# Designing a minibinder against enterobactin synthase component D

Burying a hydrophobic surface is generally favorable, but burying a charge is costly unless a partner stands in for the lost water. This site on enterobactin synthase component D from Aeromonas diversa poses both tasks together: aromatic and aliphatic side chains lie among acidic and basic ones, and a 69-residue minibinder must accommodate the mixture. Binding was never measured, so all structures and outcomes here are computed predictions.

Target sequence: MALDLGVWGHRVCFDPARFGPQAWGDAGLLLPEALSRAAPKRQGEFLAGRLAAHQALLEQGIAGHEVGIGADRAPVWPAGFEGSISHTVLGSVGVALCAVRPGSAGIGLDMEAWLDEGEALRLWPVIADEGEWGRLARSSLGEARALTLLFSAKESLFKALYPRVGRYFDFLDASCLCLREGEITLALKTPLSGSLPAGWHCTLRWRPLEGGVLTWLLL

Starting binder: MEKIIEKYEVKKLDDGFYALRQVVRIGDKVRPTAAIELDEEELEKFIRENPGKVKESPPDEEVIVRYFD

Computed backbone of the complex, before any changes:
Amino acid sequence: MALDLGVWGHRVCFDPARFGPQAWGDAGLLLPEALSRAAPKRQGEFLAGRLAAHQALLEQGIAGHEVGIGADRAPVWPAGFEGSISHTVLGSVGVALCAVRPGSAGIGLDMEAWLDEGEALRLWPVIADEGEWGRLARSSLGEARALTLLFSAKESLFKALYPRVGRYFDFLDASCLCLREGEITLALKTPLSGSLPAGWHCTLRWRPLEGGVLTWLLL
Amino acid sequence: MEKIIEKYEVKKLDDGFYALRQVVRIGDKVRPTAAIELDEEELEKFIRENPGKVKESPPDEEVIVRYFD
Repeated sequence: MALDLGVWGHRVCFDPARFGPQAWGDAGLLLPEALSRAAPKRQGEFLAGRLAAHQALLEQGIAGHEVGIGADRAPVWPAGFEGSISHTVLGSVGVALCAVRPGSAGIGLDMEAWLDEGEALRLWPVIADEGEWGRLARSSLGEARALTLLFSAKESLFKALYPRVGRYFDFLDASCLCLREGEITLALKTPLSGSLPAGWHCTLRWRPLEGGVLTWLLL
Repeated sequence: MEKIIEKYEVKKLDDGFYALRQVVRIGDKVRPTAAIELDEEELEKFIRENPGKVKESPPDEEVIVRYFD
């Protein structure tokens, strides 16, 4: 899946109702001890994500790197590389996606299943400010899908900026300035670091999937 | 209006992990924030490093956990 010139998303599909180590068999992937007590579904999602990451790293000519779990559960990439992993369930299909590239400018990607109207009404205050929510109601996507897109975009932003920020920041630390077909522009409402002042903005890409949305940010 | 980060709240999840979030106060309102996921060891370490600053979430509050994958 092409995300940009020379940047590819590596996709793994899995059955979320059935988890078996045979599906990941000869890839050499190991479940970290930190996940040894997690529910089987959680273990399967992790391994699918790490399989997608393994494939992405092989395309970059990197074999044998174990993508560990770092601070705040962020993946640990090889020196000189950055990447992002996402997994979700779209309909009845588990999907994991990973992209990896040289550099440290920032990369984030995220997939989300469409929220229904009830979910959107319960969740919007955590994801959006009142101004954003009012504008999402006017979107041609409809408010539930527009909120799903905004949520995913803010997840992609968080993943892309976290290595530069080094700490948790929240959905409402950013606000949507503009939403267009295939693009969404977010701006910071608060300074996150010396190089990321309030008003700093970026434009993320997005596309609909069957049952959800994919967002990504390549800074 | 003054923005104050006072404390942290934790909620036990149904998969054996915990959701930890900041409590942010803006004037007289407490704004919900997204949570991060911790296991029991990580939570115990966080509590030791932040004495007196971690409390249980109210039982009826919904929590969004922010994940990297």

Each trial makes replacements in the binder and is compared with the working design, the best one so far.

## 1. Arg66Tyr

Arg66Tyr is predicted to be deleterious. This loop arginine forms a salt bridge with target Glu155, lies against Phe158 and hydrogen-bonds to the Phe169 backbone. Tyrosine is neutral and stiffer, but the variant cannot be placed reliably, so its contacts are unknown.

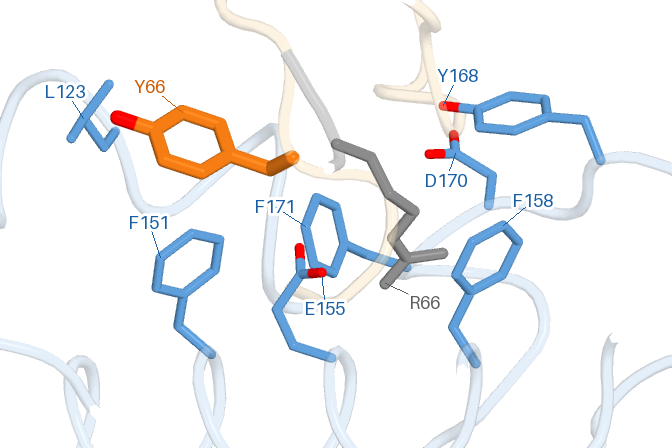
Arg66Tyr overlaid on the earlier pose, with the old side chain gray, the new one orange and target residues, including Glu155 and Phe158, blue. Here and below, any dashes link polar atoms that lie close in one sampled model; the discussion ignores those that don't recur across predictions.

## 2. Glu42Gln

Glu42Gln, in the first helix, is predicted to be neutral. A salt bridge with target Arg73 gives way to hydrogen bonds with Arg73 and the Ala71 backbone, which may compensate. The working design keeps glutamate.

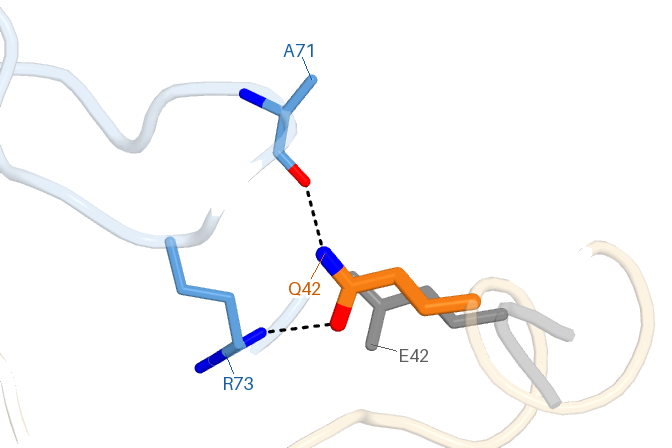
Glu42Gln beside target Ala71 and Arg73.

## 3. Lys3Tyr + Asp69Leu

With Lys3Tyr + Asp69Leu, predicted binding is weaker. Lys3 has no lasting contact, whereas the terminal Asp69 rests against target Ile85 and His87. That makes position 69 the likelier cause, but the replacements are not separated and the variant's placement is uncertain.

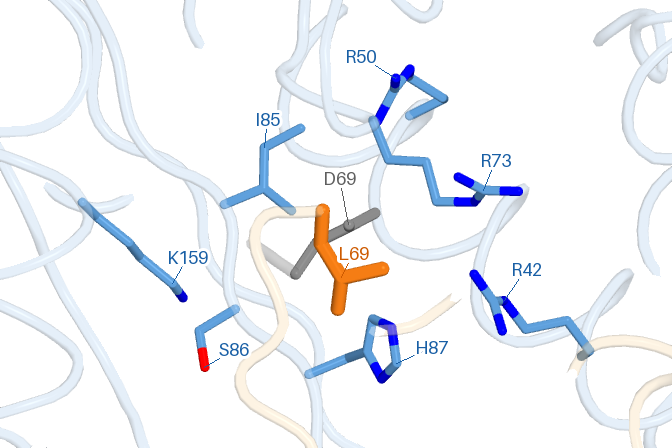
Asp69Leu with nearby target residues, including Arg42, Ile85 and His87.

## 4. Glu37Pro

Glu37Pro is predicted to be strongly beneficial. The glutamate, in the fourth strand, forms salt bridges with target Arg42 and Arg73, while proline only grazes Arg73. The binder shifts, however: its Lys29 now pairs with target Glu130, and its Glu62 meets target Leu123.

Proline restricts the backbone and removes a charge, and either effect might favor the new seating. Evidently a salt bridge is not always worth preserving. This variant becomes the working design.

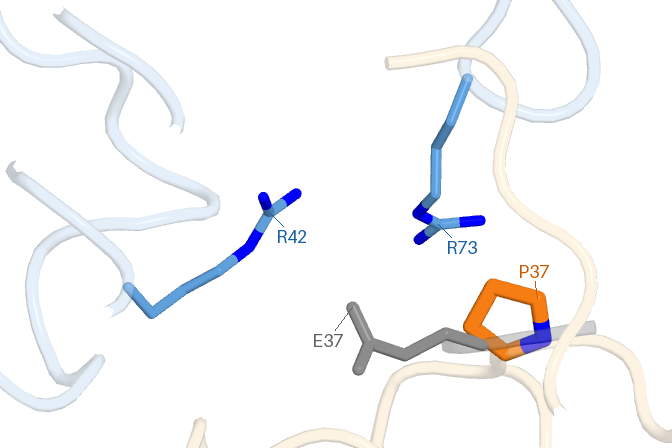
Glu37Pro beside target Arg42 and Arg73.

## 5. Phe17Asp + Arg66Ile

The Phe17Asp + Arg66Ile variant is predicted to bind worse. In the second strand, position 17 trades packing against target Ala34 and Arg73 for a salt bridge to Arg73, while binder Asp39 loses its own bridge to that residue. Ile66 still touches target Phe158 and Tyr168, but gives up the Glu155 salt bridge and the hydrogen bonds to the Lys154 and Phe169 backbones. Either replacement could be responsible.

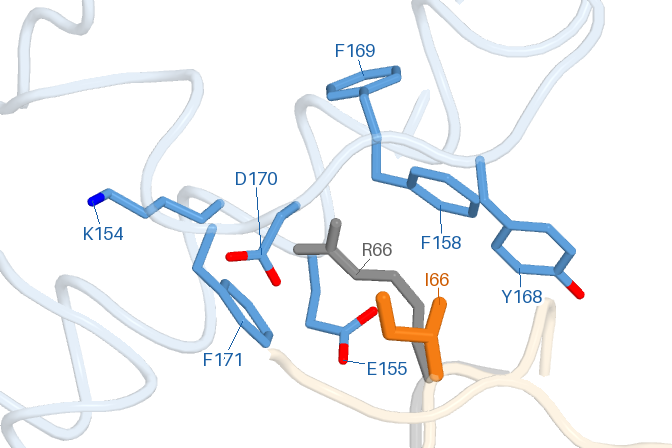
Arg66Ile among target residues including Glu155, Phe158 and Tyr168.

## 6. Ile4Thr

Ile4Thr leaves predicted binding about the same and is not kept. Neither side chain at this first-strand position makes a persistent contact with the target. Elsewhere, target Arg42 changes salt-bridge partners, from binder Asp69 to Asp15.

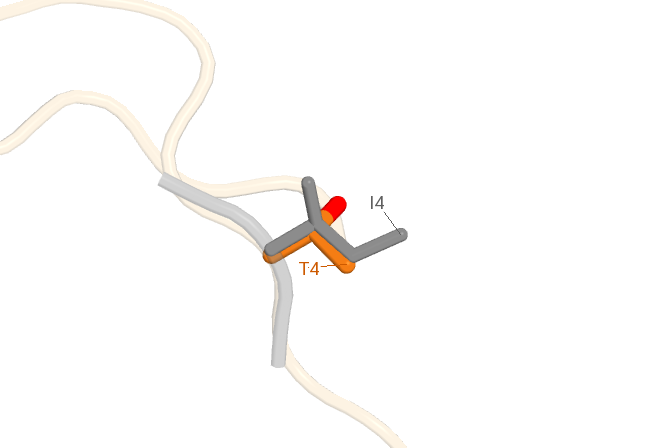
Ile4Thr, with no target residue near enough to draw.

## 7. Arg31Asn + Ala35Leu

Predicted binding is much weaker with Arg31Asn + Ala35Leu. Arg31, in the third strand, hydrogen-bonds to the backbone of target Pro125 and leans on Leu172. Binder Ala35, in a loop, just brushes target Tyr168. Asparagine may be too short, or leucine too bulky, but there is no dependable model of this complex to distinguish these explanations.

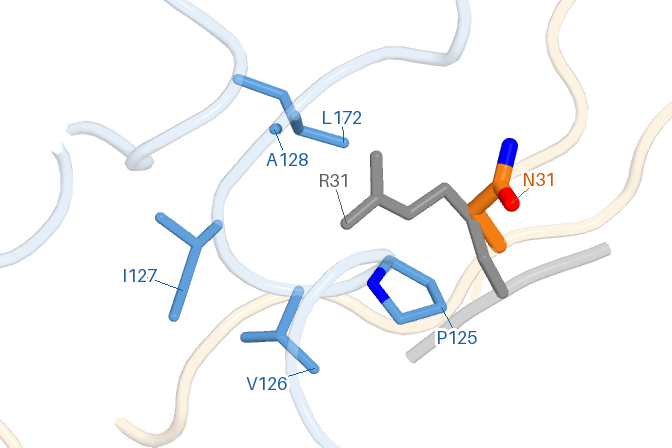
Arg31Asn near target Pro125, Ala128 and Leu172.

## 8. Arg66Lys + Asp69Glu

Arg66Lys + Asp69Glu is predicted to be neutral. Lysine keeps the salt bridge to target Glu155 and the packing against Phe158 and Tyr168, though not the hydrogen bonds to the backbone. Glu69 pairs with target Arg50, where aspartate pairs with Arg42. Both charges are conserved, which may explain the tolerance. The working design stays as it is.

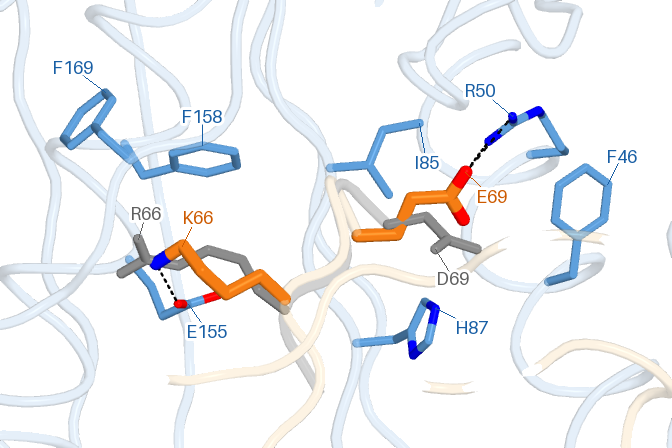
Arg66Lys + Asp69Glu with target residues including Arg50, His87 and Glu155.

## 9. Asp14Glu + Arg66Tyr

Asp14Glu + Arg66Tyr is predicted to be strongly deleterious. Loop position 14 loses only a glancing contact with target Ala39. Tyr66 retains the aromatic neighbors and the hydrogen bond to target Phe169, but loses the Glu155 salt bridge and the bond to Lys154. Since tyrosine alone is unfavorable in trial 1, it is the more plausible cause.

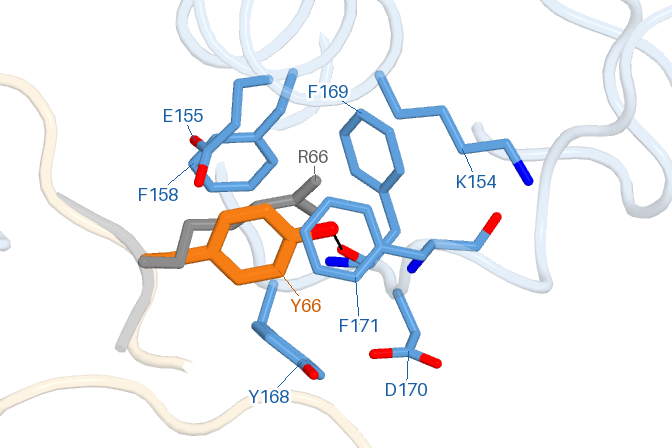
Arg66Tyr amid target Lys154, Glu155, Phe158 and Phe169.

## 10. Ala34Val + Ile64Val

Predicted binding hardly changes with the loop replacements Ala34Val + Ile64Val, and neither is kept. Val34 preserves a backbone hydrogen bond to target Asp170 and adds packing there. Val64 stays on target Val126, Phe151 and Phe171 but no longer reaches Leu123 or Ile127. This hydrophobic patch seems to accept a smaller side chain, although opposing effects could be cancelling.

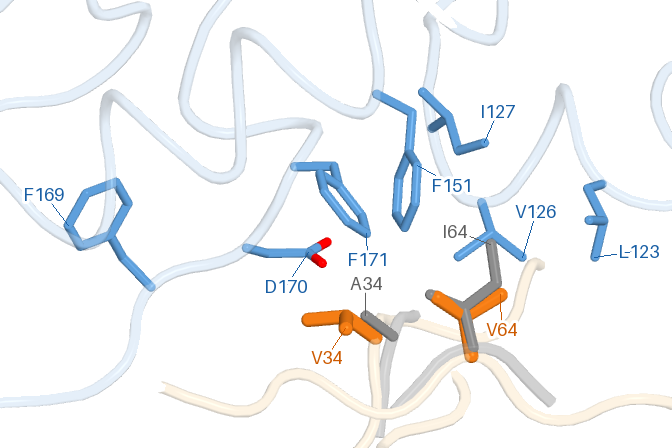
Ala34Val + Ile64Val against target Val126, Phe151, Asp170 and Phe171.

## 11. Ile64Val + Arg66Gln

Ile64Val + Arg66Gln is predicted to be neutral and is not carried forward. Val64 again sits on the hydrophobic patch. Gln66 lies against target Phe158, Tyr168 and Phe171 without arginine's salt bridge or hydrogen bonds, while binder Phe68 gains a backbone hydrogen bond to target Lys159. A positive charge at position 66 therefore appears dispensable, at least in this combination.

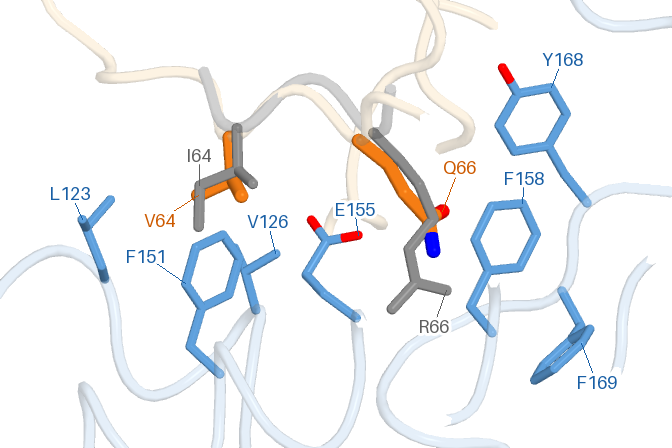
Ile64Val + Arg66Gln with target residues including Phe151, Glu155 and Tyr168.

## 12. Arg31His + Pro37Lys

The binder carrying Arg31His + Pro37Lys is predicted to bind much worse. His31 still meets target Leu172 but loses the hydrogen bond to Pro125. Lys37 gains a backbone hydrogen bond to target Arg73, yet brings a positive charge close to Arg42. Repulsion, removal of the proline and shorter reach at position 31 could all contribute.

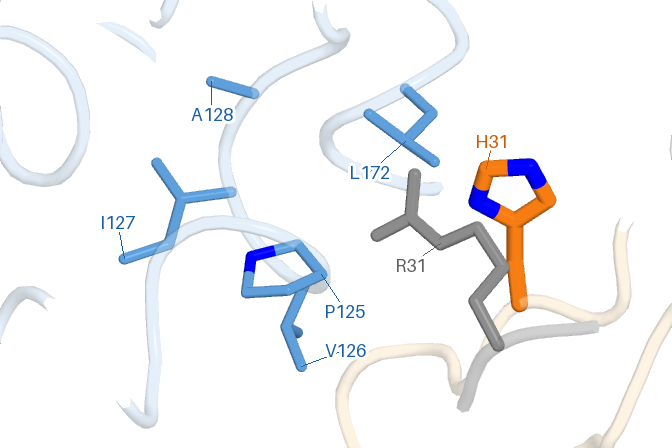
Arg31His near target Pro125 and Leu172.

## 13. Ala35Gly + Phe68Val

Ala35Gly + Phe68Val is predicted to be beneficial. Glycine gives up a marginal contact with target Tyr168. In the binder's terminal loop, Val68 keeps target Asp72, Ala74, Phe158 and Tyr162 as neighbors, loses Arg73 and Pro75, and gains Tyr168. Binder Asp15 takes over from Asp69 in pairing with target Arg42.

These exchanges do not clearly explain the gain or assign it to either replacement. Both enter the working design.

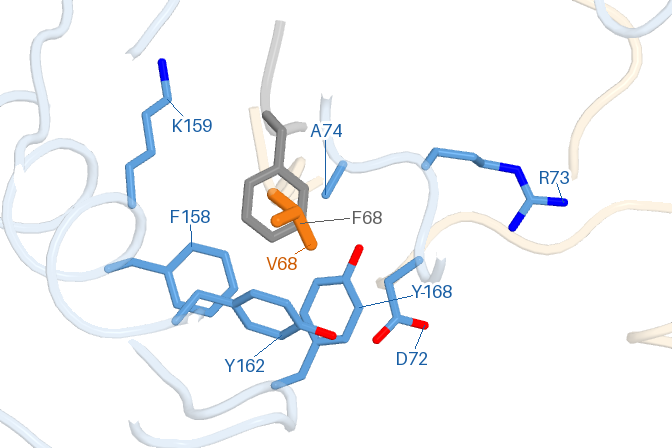
Phe68Val among target Asp72, Ala74, Phe158, Tyr162 and Tyr168.

## 14. Ile64Leu + Val68Phe

With Ile64Leu + Val68Phe, predicted binding is about the same, and the working design stands. Leucine covers the same target patch except for Leu123. Phenylalanine recovers target Arg73 and Pro75 and adds a backbone hydrogen bond to Lys159. Its return at no net cost cautions against crediting valine alone in trial 13.

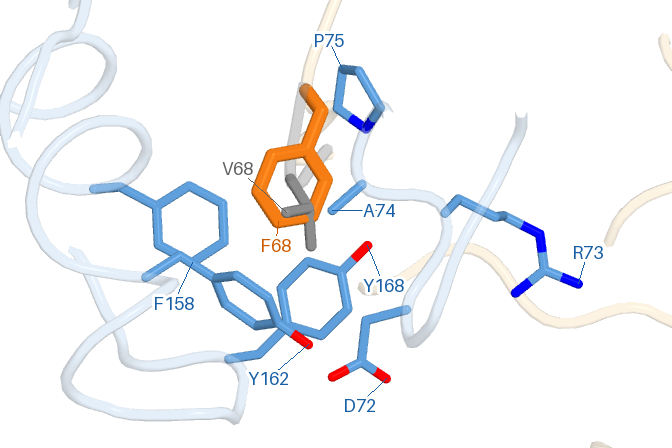
Val68Phe beside target Arg73, Pro75, Phe158 and Tyr162.

## 15. Lys29Arg + Arg66His

Lys29Arg + Arg66His makes predicted binding much weaker. Arg29, in the third strand, preserves the salt bridge to target Glu130, which points toward position 66. Histidine keeps the aromatic contacts, but only hydrogen-bonds to target Glu155 and loses the bonds to Lys154 and Tyr168. Its short, rigid ring may fit poorly. Binder Asp15 also loses its bridge to target Arg42.

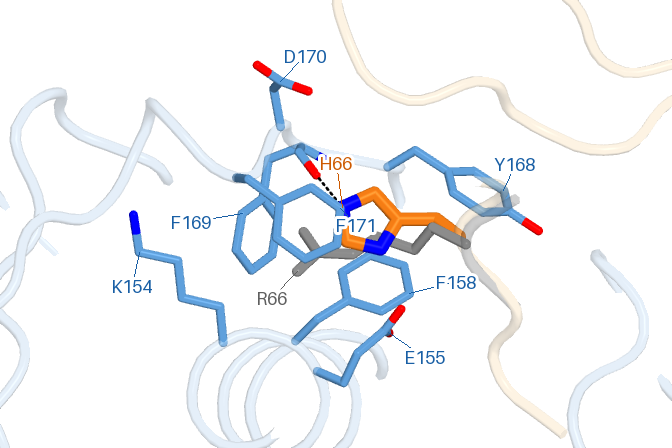
Arg66His with target Lys154, Glu155, Phe158 and Tyr168.

## 16. Arg66Asn

Arg66Asn is predicted to be strongly deleterious. Asparagine still contacts target Phe158 and Tyr168, but no longer engages Lys154, Glu155, Phe169 or Phe171. Glutamine, one methylene longer, is tolerated in trial 11, albeit in a different background. Reach may therefore matter more here than charge alone.

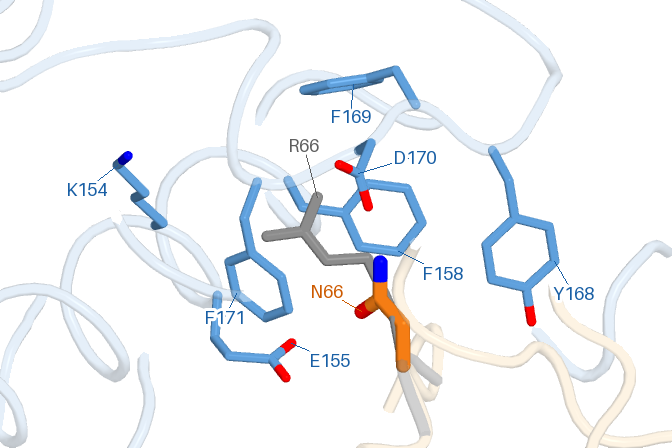
Arg66Asn among target Glu155, Phe158, Tyr168 and Phe171.

## What the target asks of a binder

The best design is that of trial 13. It carries Ala35Gly + Glu37Pro + Phe68Val, has a confidently modelled interface and is predicted to bind much better than the start.

Final binder: MEKIIEKYEVKKLDDGFYALRQVVRIGDKVRPTAGIPLDEEELEKFIRENPGKVKESPPDEEVIVRYVD

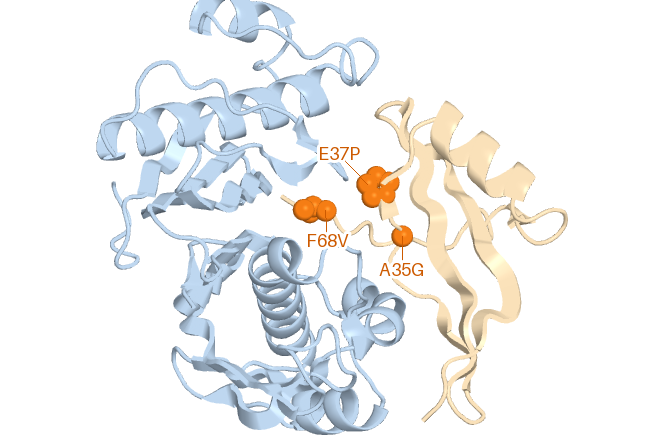
The final complex, with the target pale blue, the binder pale orange and side chains that differ from the start as orange spheres.

The predictions favor an interface centered on the binder's terminal loop. Position 66 is best served by a long, flexible side chain with a polar tip: arginine lies along the target's aromatic rings while reaching Glu155 and the backbone, and lysine and glutamine are tolerated in paired replacements. Position 64 suits an aliphatic residue against target Val126, Phe151 and Phe171, and position 68 accepts valine or phenylalanine beside target Phe158 and Tyr162.

Outside that loop, the predictions favor proline at 37, the clearest single gain, and a small residue at 35. Around the edge, the best design pairs binder Asp15 with target Arg42, binder Asp39 and Glu42 with target Arg73, and binder Lys29 and Arg31 with target Glu130.

The predictions disfavor tyrosine and asparagine at position 66. On the less direct evidence of paired replacements, they also argue against histidine or isoleucine there, shortening Arg31, placing lysine at 37 near target Arg42, and exchanging the acidic residue at 69 for leucine.